The site on this target, a LacI/GalR-like sensor domain from a Lachnospiraceae transcriptional regulator, poses a problem of mixed chemistry. Its helices and strands present a largely hydrophobic surface bordered by polar and charged groups, so a binder must cover the greasy part without crowding it or stranding a charge.

Target sequence: MKIVFVCPPLEMKETQNTYTHEQRELGFRAAMGMYPDVEMNVIGRENFLQDVQSVCKDGLNKKTAFLCSGDSYALMIMQWAAKEGYEIPKDFGLMGFDDISVLQYISPKLTTVSTNVEGVAATAVVELIQQIESEDYSPKSIYLNHKVLDRDTL

Starting minibinder, 93 residues: GDDDDIDDLIDEFEDVIDDDDDDFEDIKEFEKEMKKIEKKLGGNPPAIMEVIQEAAKKLPPRHRYIFYFFLAVLLIAEKFKKKENKKKAKKKS

Here is the predicted structure of the unmutated complex.
Amino acid sequence: MKIVFVCPPLEMKETQNTYTHEQRELGFRAAMGMYPDVEMNVIGRENFLQDVQSVCKDGLNKKTAFLCSGDSYALMIMQWAAKEGYEIPKDFGLMGFDDISVLQYISPKLTTVSTNVEGVAATAVVELIQQIESEDYSPKSIYLNHKVLDRDTL
Amino acid sequence: GDDDDIDDLIDEFEDVIDDDDDDFEDIKEFEKEMKKIEKKLGGNPPAIMEVIQEAAKKLPPRHRYIFYFFLAVLLIAEKFKKKENKKKAKKKS
């Protein structure tokens, strides 16, 4: 299996974004170190769709997911995939970040991360307690304080 | 139960993260600590996520993106690894 980190700002000039994008890459690489059998790639160029296309043409023989540093990049991949005839998550998985408001009107529902701590904390505590008490850790809904939204694209 | 083990893992993780001069520049040390956590809590992603979340509460905001993308990879890898391990175990027996 393969996980591809899509973070176009890594090659873009500028200034204020460099630190937060380096931290995103560090988190990605650190977690991938726990899975040495999983292949990883980083796509950091502004013309990232060209690289996504190359990955899809060269190697969907392994189960592949794209993890995007922002929902906007994931939406661009969704549009490209629909035009090219790929099905998500069947052909590859896709995950974004930020839970931007437009996602509620789009299909399939994008798996992403929300940083809305207030609304997440109450729900996550209730669901975590129920999973602990039932000893049922099935993956349908593990809500964390930072709310990973496991939707339709993985 | 295992509360003492979880607290020990949180303390070790905090030592790696709190060193502002190192700023997670040494990925090898960070990976070492994450392997210890996975070894003790392997097969229980909610427990691993809890250890990381508790440690991250004490971090400056600049480290929050490490946490978010670490969790995202955990979700993807655990979903995919579960399916592949079933297939590989069958073929290798």

The starting design laid its fourth helix across the site, with support from its second. All structures and outcomes here were computed, with each verdict resting on a predicted interface rather than an assay.

## Step 1: positions 62, 65 and 74

The changes were R to Y at position 62, Y to V at position 65 and L to Q at position 74. R62 had touched target Y19, Y65 had lain against target T20, Q23, R24 and F97, and L74 had met target Y35. The variant scored below the starting design, which remained the current lead. It could not be placed reliably on the target, and the three effects could not be separated.

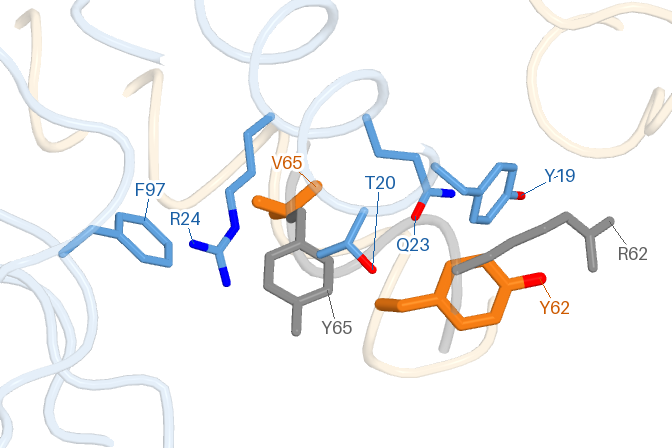
Y to V at position 65 and R to Y at position 62, with old side chains gray, new ones orange, and target Y19, T20, Q23, R24 and F97 blue. These views use one predicted model apiece and draw its polar contacts as dashes; some don't hold up in repeat predictions, and the text doesn't count them.

## Step 2: position 25

The change was E to F at position 25, a loop residue without a steady target contact. It was computed to be favorable and was carried forward. F25 only grazed target Y19, Q23 and L26, while binder H63 gained contact with target Y19 and binder K83 hydrogen-bonded to the backbone of target L154. The benefit may have been partly indirect.

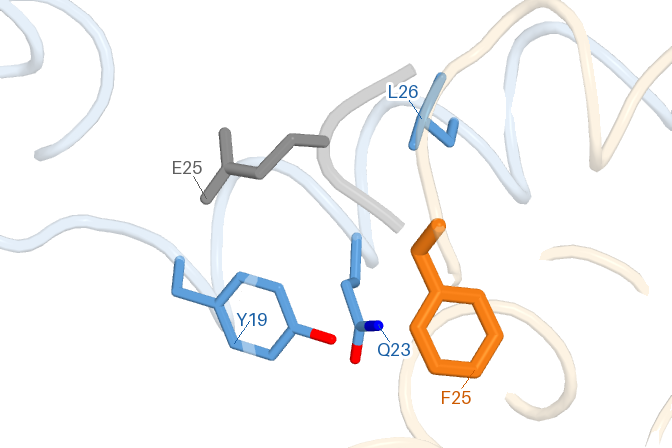
E to F at position 25 near target Y19, Q23 and L26, with the old binder laid onto the new pose.

## Step 3: positions 27, 65 and 81

This step combined I to L at position 27, Y to D at position 65 and K to R at position 81. I27 had touched target L26, Y65 target T20, R24 and F97, and K81 target Y35. The variant scored level with the current lead and was not kept. L27 added target A30, D65 formed a salt bridge with target R24, and R81 found no steady partner. The charge pair may have offset lost packing.

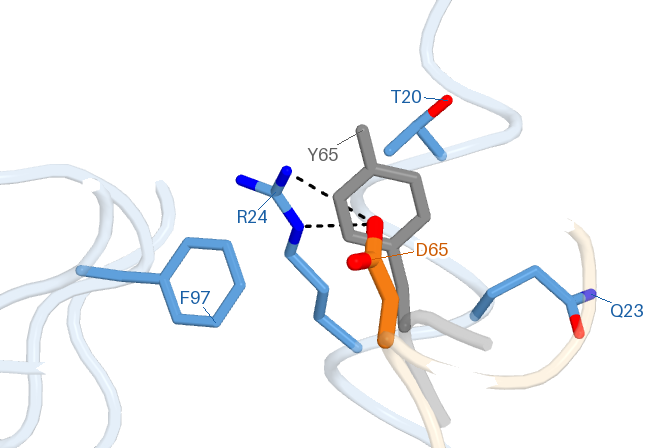
Y to D at position 65, with target T20, Q23, R24 and F97.

## Step 4: positions 72 and 80

The changes were A to L at position 72 and F to V at position 80. A72 had sat against target L67 and M95, and F80 had covered target M1, K63, T64 and A65. The pair underperformed badly in silico and was dropped. No dependable binding pose emerged. Crowding at 72 or loss of the broad ring at 80 could each explain that.

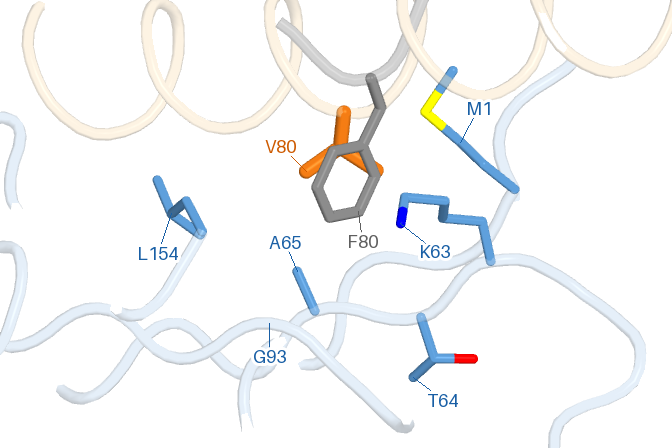
F to V at position 80, laid onto the earlier design's pose, with target M1, K63, T64, A65, G93 and L154.

## Step 5: position 73

The single change was V to L at position 73, where valine had nestled against target F28, A31 and M32. It scored far below the current lead and was discarded. The binder no longer docked with confidence, suggesting too little room for a longer side chain against this target helix.

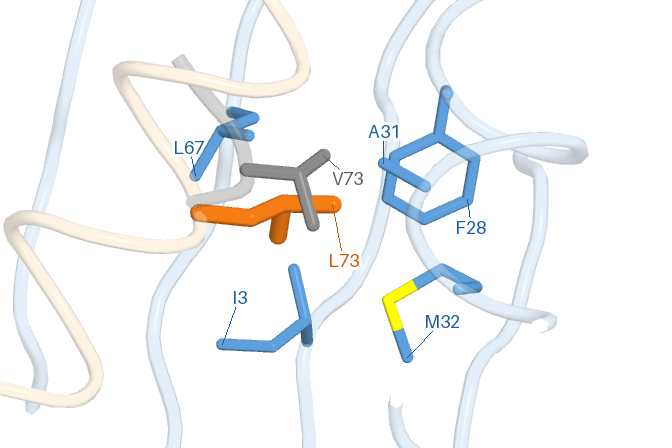
V to L at position 73, with target I3, F28, A31, M32 and L67.

## Step 6: positions 65 and 77

Y to Q at position 65 came with A to I at position 77. Y65 had touched target T20, R24 and F97, and A77 target Y35. The pair was computed to be neutral, so the current lead stood. Q65 hydrogen-bonded to target R24 and I77 reached target I3, but binder E78 and K81 lost their hydrogen bond and packing, respectively, with target Y35. Gains and losses may have cancelled.

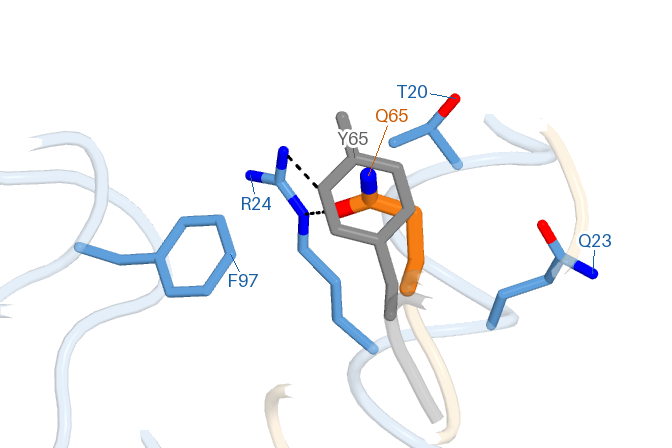
Y to Q at position 65, with target T20, Q23, R24 and F97.

## Step 7: positions 69, 73 and 75

The changes were F to G at position 69, V to S at position 73 and L to F at position 75. F69 had contacted target F5, R24, L67, S69 and F97; V73 target F28, A31 and M32; and L75 target M95 and V148. This variant outperformed the current lead in silico and replaced it.

G69 only brushed the target, S73 kept target F28, and F75 extended to target D150 and L154. Binder L71 and A72 gained target V148 and F97, respectively. Smaller residues may have let the helix settle closer, consistent with the leucine result at 73, though no single change could be credited.

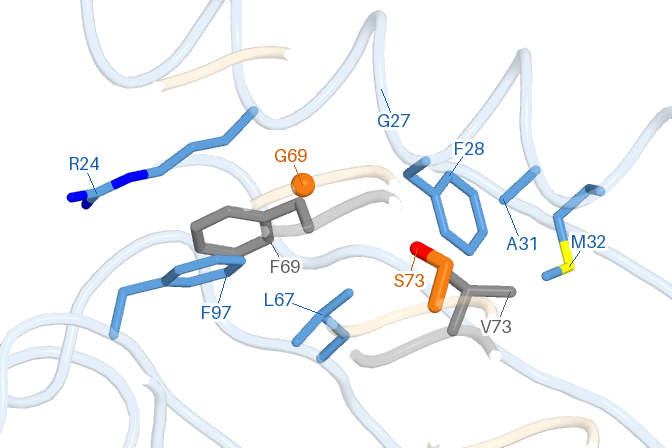
F to G at position 69 and V to S at position 73, with target R24, G27, F28, A31, M32, L67 and F97.

## Step 8: positions 50 and 57

In the third helix, E to L at position 50 accompanied K to E at position 57. E50 had lacked a steady partner, and K57 had skimmed target Y143. The pair scored above the current lead, and both changes were kept. L50 met target V125 and L128, while E57 formed a salt bridge with target K147. Either the hydrophobic patch or the matched charge could have helped.

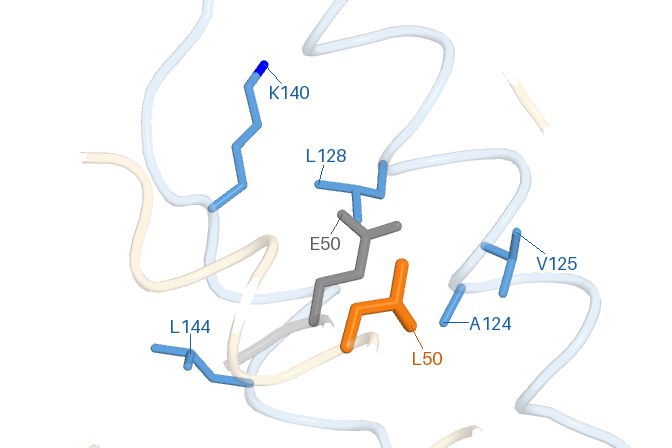
E to L at position 50, with target A124, V125, L128, K140 and L144.

## Step 9: positions 38 and 78

The changes were E to I at position 38 and E to K at position 78. E38 had rested on target M34, and E78 had leaned on target Y35 and hydrogen-bonded to it. The combination was computed to be strongly unfavorable and was set aside. I38 retained target M34, but K78 hardly reached target Y35 and the pose shifted. Losing the hydrogen-bond acceptor was a plausible, unisolated cause.

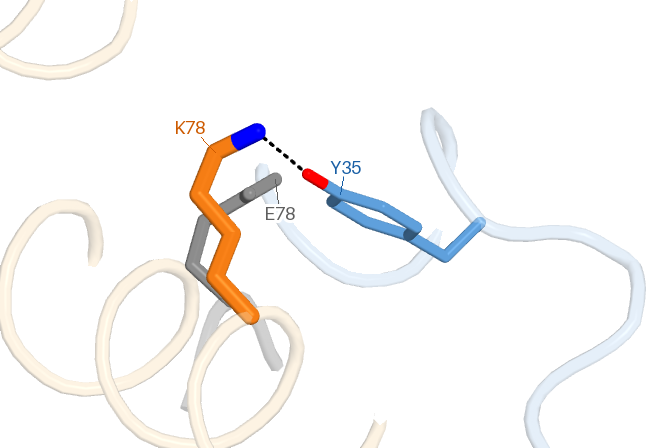
E to K at position 78, with target Y35.

## Step 10: positions 31 and 66

This step paired E to A at position 31 with I to V at position 66. E31 had touched target A30, and I66 target Q23 and L26. The variant underperformed in silico, leaving the current lead in place. A31 had no steady contact, while V66 kept the same partners. Binder E57 and E78 lost packing with target K147 and Y35, respectively, so the trimming may have loosened the wider fit.

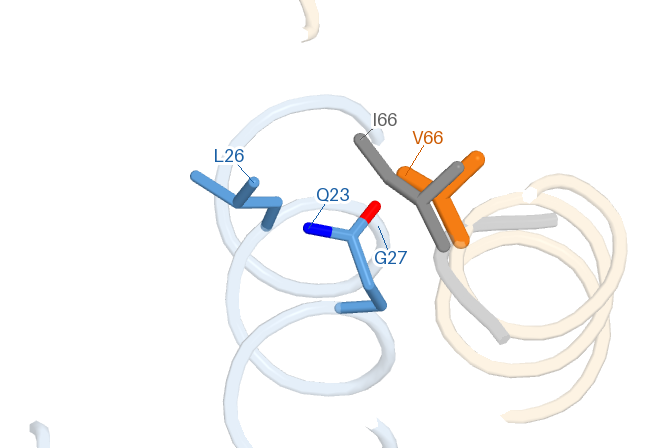
I to V at position 66, with target Q23, L26 and G27.

## Step 11: position 54

The change was E to N at position 54, where glutamate had touched target V125. It scored about even with the current lead and was not adopted. N54 made no lasting contact, suggesting that this peripheral interaction contributed little.

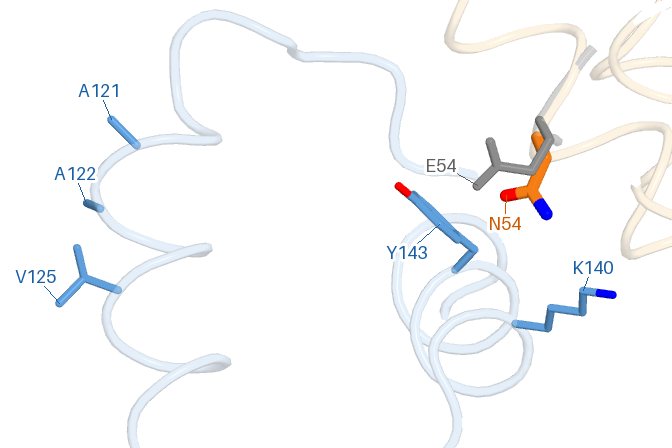
E to N at position 54, with target A121, A122, V125, K140 and Y143.

## Step 12: positions 66 and 77

The changes were I to L at position 66 and A to I at position 77. I66 had met target Q23 and L26, and A77 target Y35. The result scored below the current lead and was dropped. L66 added target G27, and I77 added target M1, I3, M32 and V38. However, binder E78 lost its hydrogen bond to target Y35, as in step 6. Bulk at 77 may have bought packing at that bond's expense.

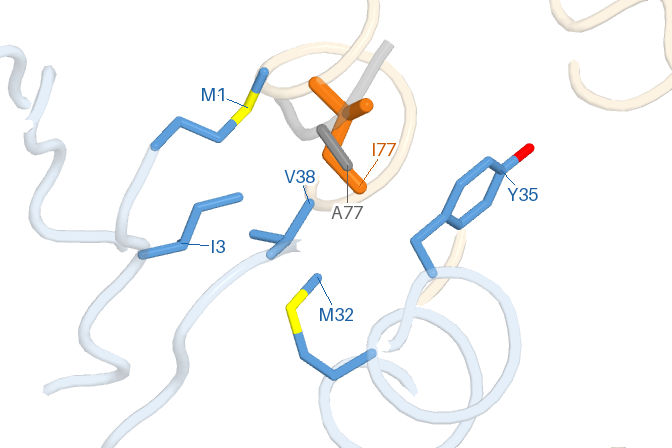
A to I at position 77, with target M1, I3, M32, Y35 and V38.

## Step 13: position 75

The change was F to Y at position 75, whose ring had covered target M95, V148, D150 and L154. It made no appreciable difference in silico, and phenylalanine stayed. Y75 hydrogen-bonded to target D150 but gave up target M95, apparently an even trade.

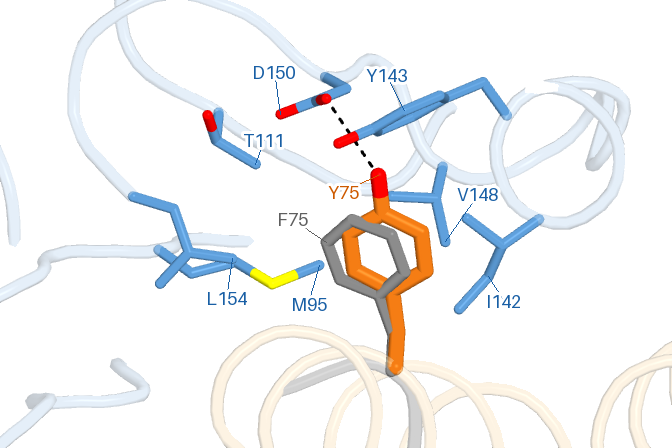
F to Y at position 75, with target M95, T111, I142, Y143, V148, D150 and L154.

## Step 14: position 65

Y to Q at position 65 was made alone, on a tyrosine then touching target Y19, T20, Q23 and R24. It was computed to be favorable and entered the current lead. Q65 kept target T20 and R24 and hydrogen-bonded to the latter, while binder H63 regained a hydrogen bond to target Y19. An amide probably suited this polar rim. The neutral result in step 6 had involved an extra change and an earlier design.

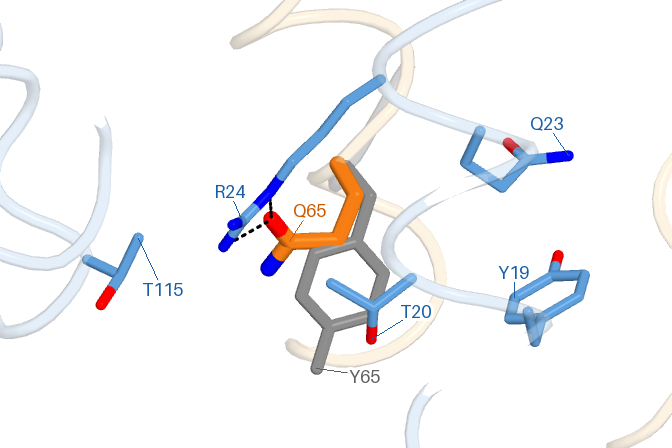
Y to Q at position 65, with target Y19, T20, Q23, R24 and T115.

## Step 15: positions 27, 78 and 84

The changes were I to L at position 27, E to Y at position 78 and E to D at position 84. I27 had grazed target Q23 and L26, E78 had hydrogen-bonded to target Y35, and E84 had brushed target M1. The set underperformed the current lead in silico and was not kept. L27 reached target A30 and D84 paired with target K63, but Y78 held no steady contact. Losing the bond to target Y35, and that between binder H63 and target Y19, may have outweighed the gains.

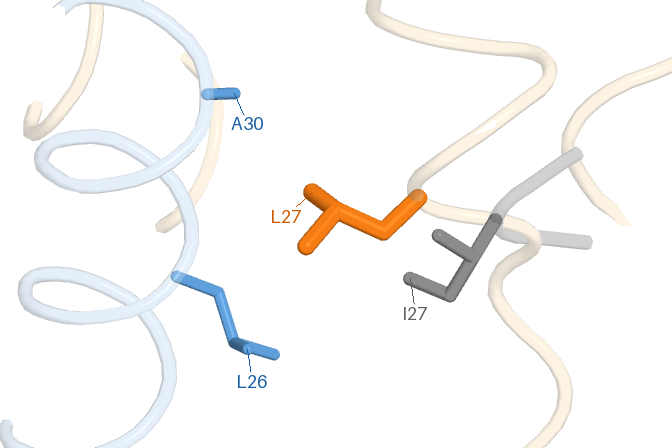
I to L at position 27 near target L26 and A30, with the old binder laid onto the new pose.

## Step 16: positions 27 and 31

I to L at position 27 was combined with E to I at position 31. I27 had lightly touched target Q23 and L26, and E31 had no steady partner. The pair was computed to be unfavorable and was discarded. L27 met target R29 and A30, and I31 also met target A30. Binder H63 again lost its hydrogen bond to target Y19, although the contacts did not clearly explain the decline.

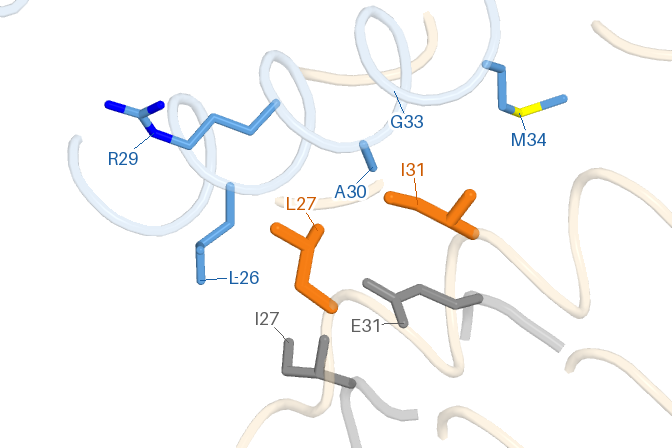
I to L at position 27 and E to I at position 31 near target L26, R29, A30, G33 and M34, with the old binder laid onto the new pose.

## What the predictions favor

The best design came from step 14 and scored far above the start, with a confidently predicted interface. It carried F25, L50, E57, Q65, G69, S73 and F75.

Final sequence: GDDDDIDDLIDEFEDVIDDDDDDFFDIKEFEKEMKKIEKKLGGNPPAIMLVIQEAAEKLPPRHRQIFYGFLASLFIAEKFKKKENKKKAKKKS

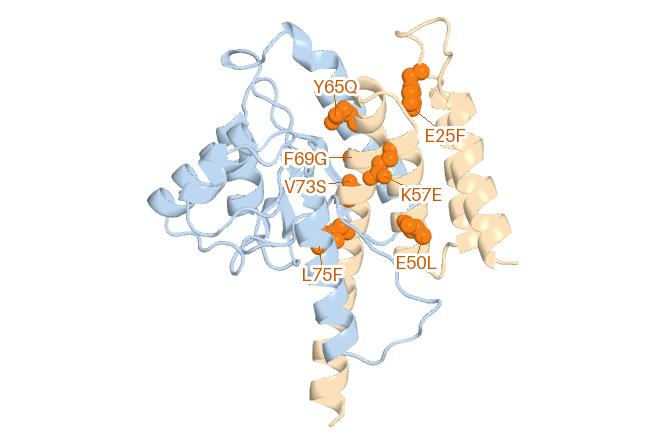
The final complex, with the target pale blue, the binder pale orange and side chains that differ from the start as orange spheres.

The predictions favor an interface carried by the binder's fourth helix, with small residues at 69, 72, 73 and 77. Larger hydrophobic residues surround them: F70 against target A30, A31 and M34, an aromatic ring at 75 over target V148 and L154, I76 against target L67 and M95, and F80 over target M1 and A65. Of these positions, 70 and 76 were never varied, and only 73 and 75 were changed alone.

At the rim, the predictions favor polar partners: binder Q65 for target R24, H63 for target Y19, E78 for target Y35 and K79 for target D150. F25, L50 and E57 arrived in favorable steps but were not among the final steady contacts, so their roles are less certain.

The clearest thing to avoid is leucine at 73. Variants that replaced E78, or that enlarged 72 while shrinking 80, also fared poorly in silico, and extra hydrophobic contact did not pay when a rim hydrogen bond was lost along with it.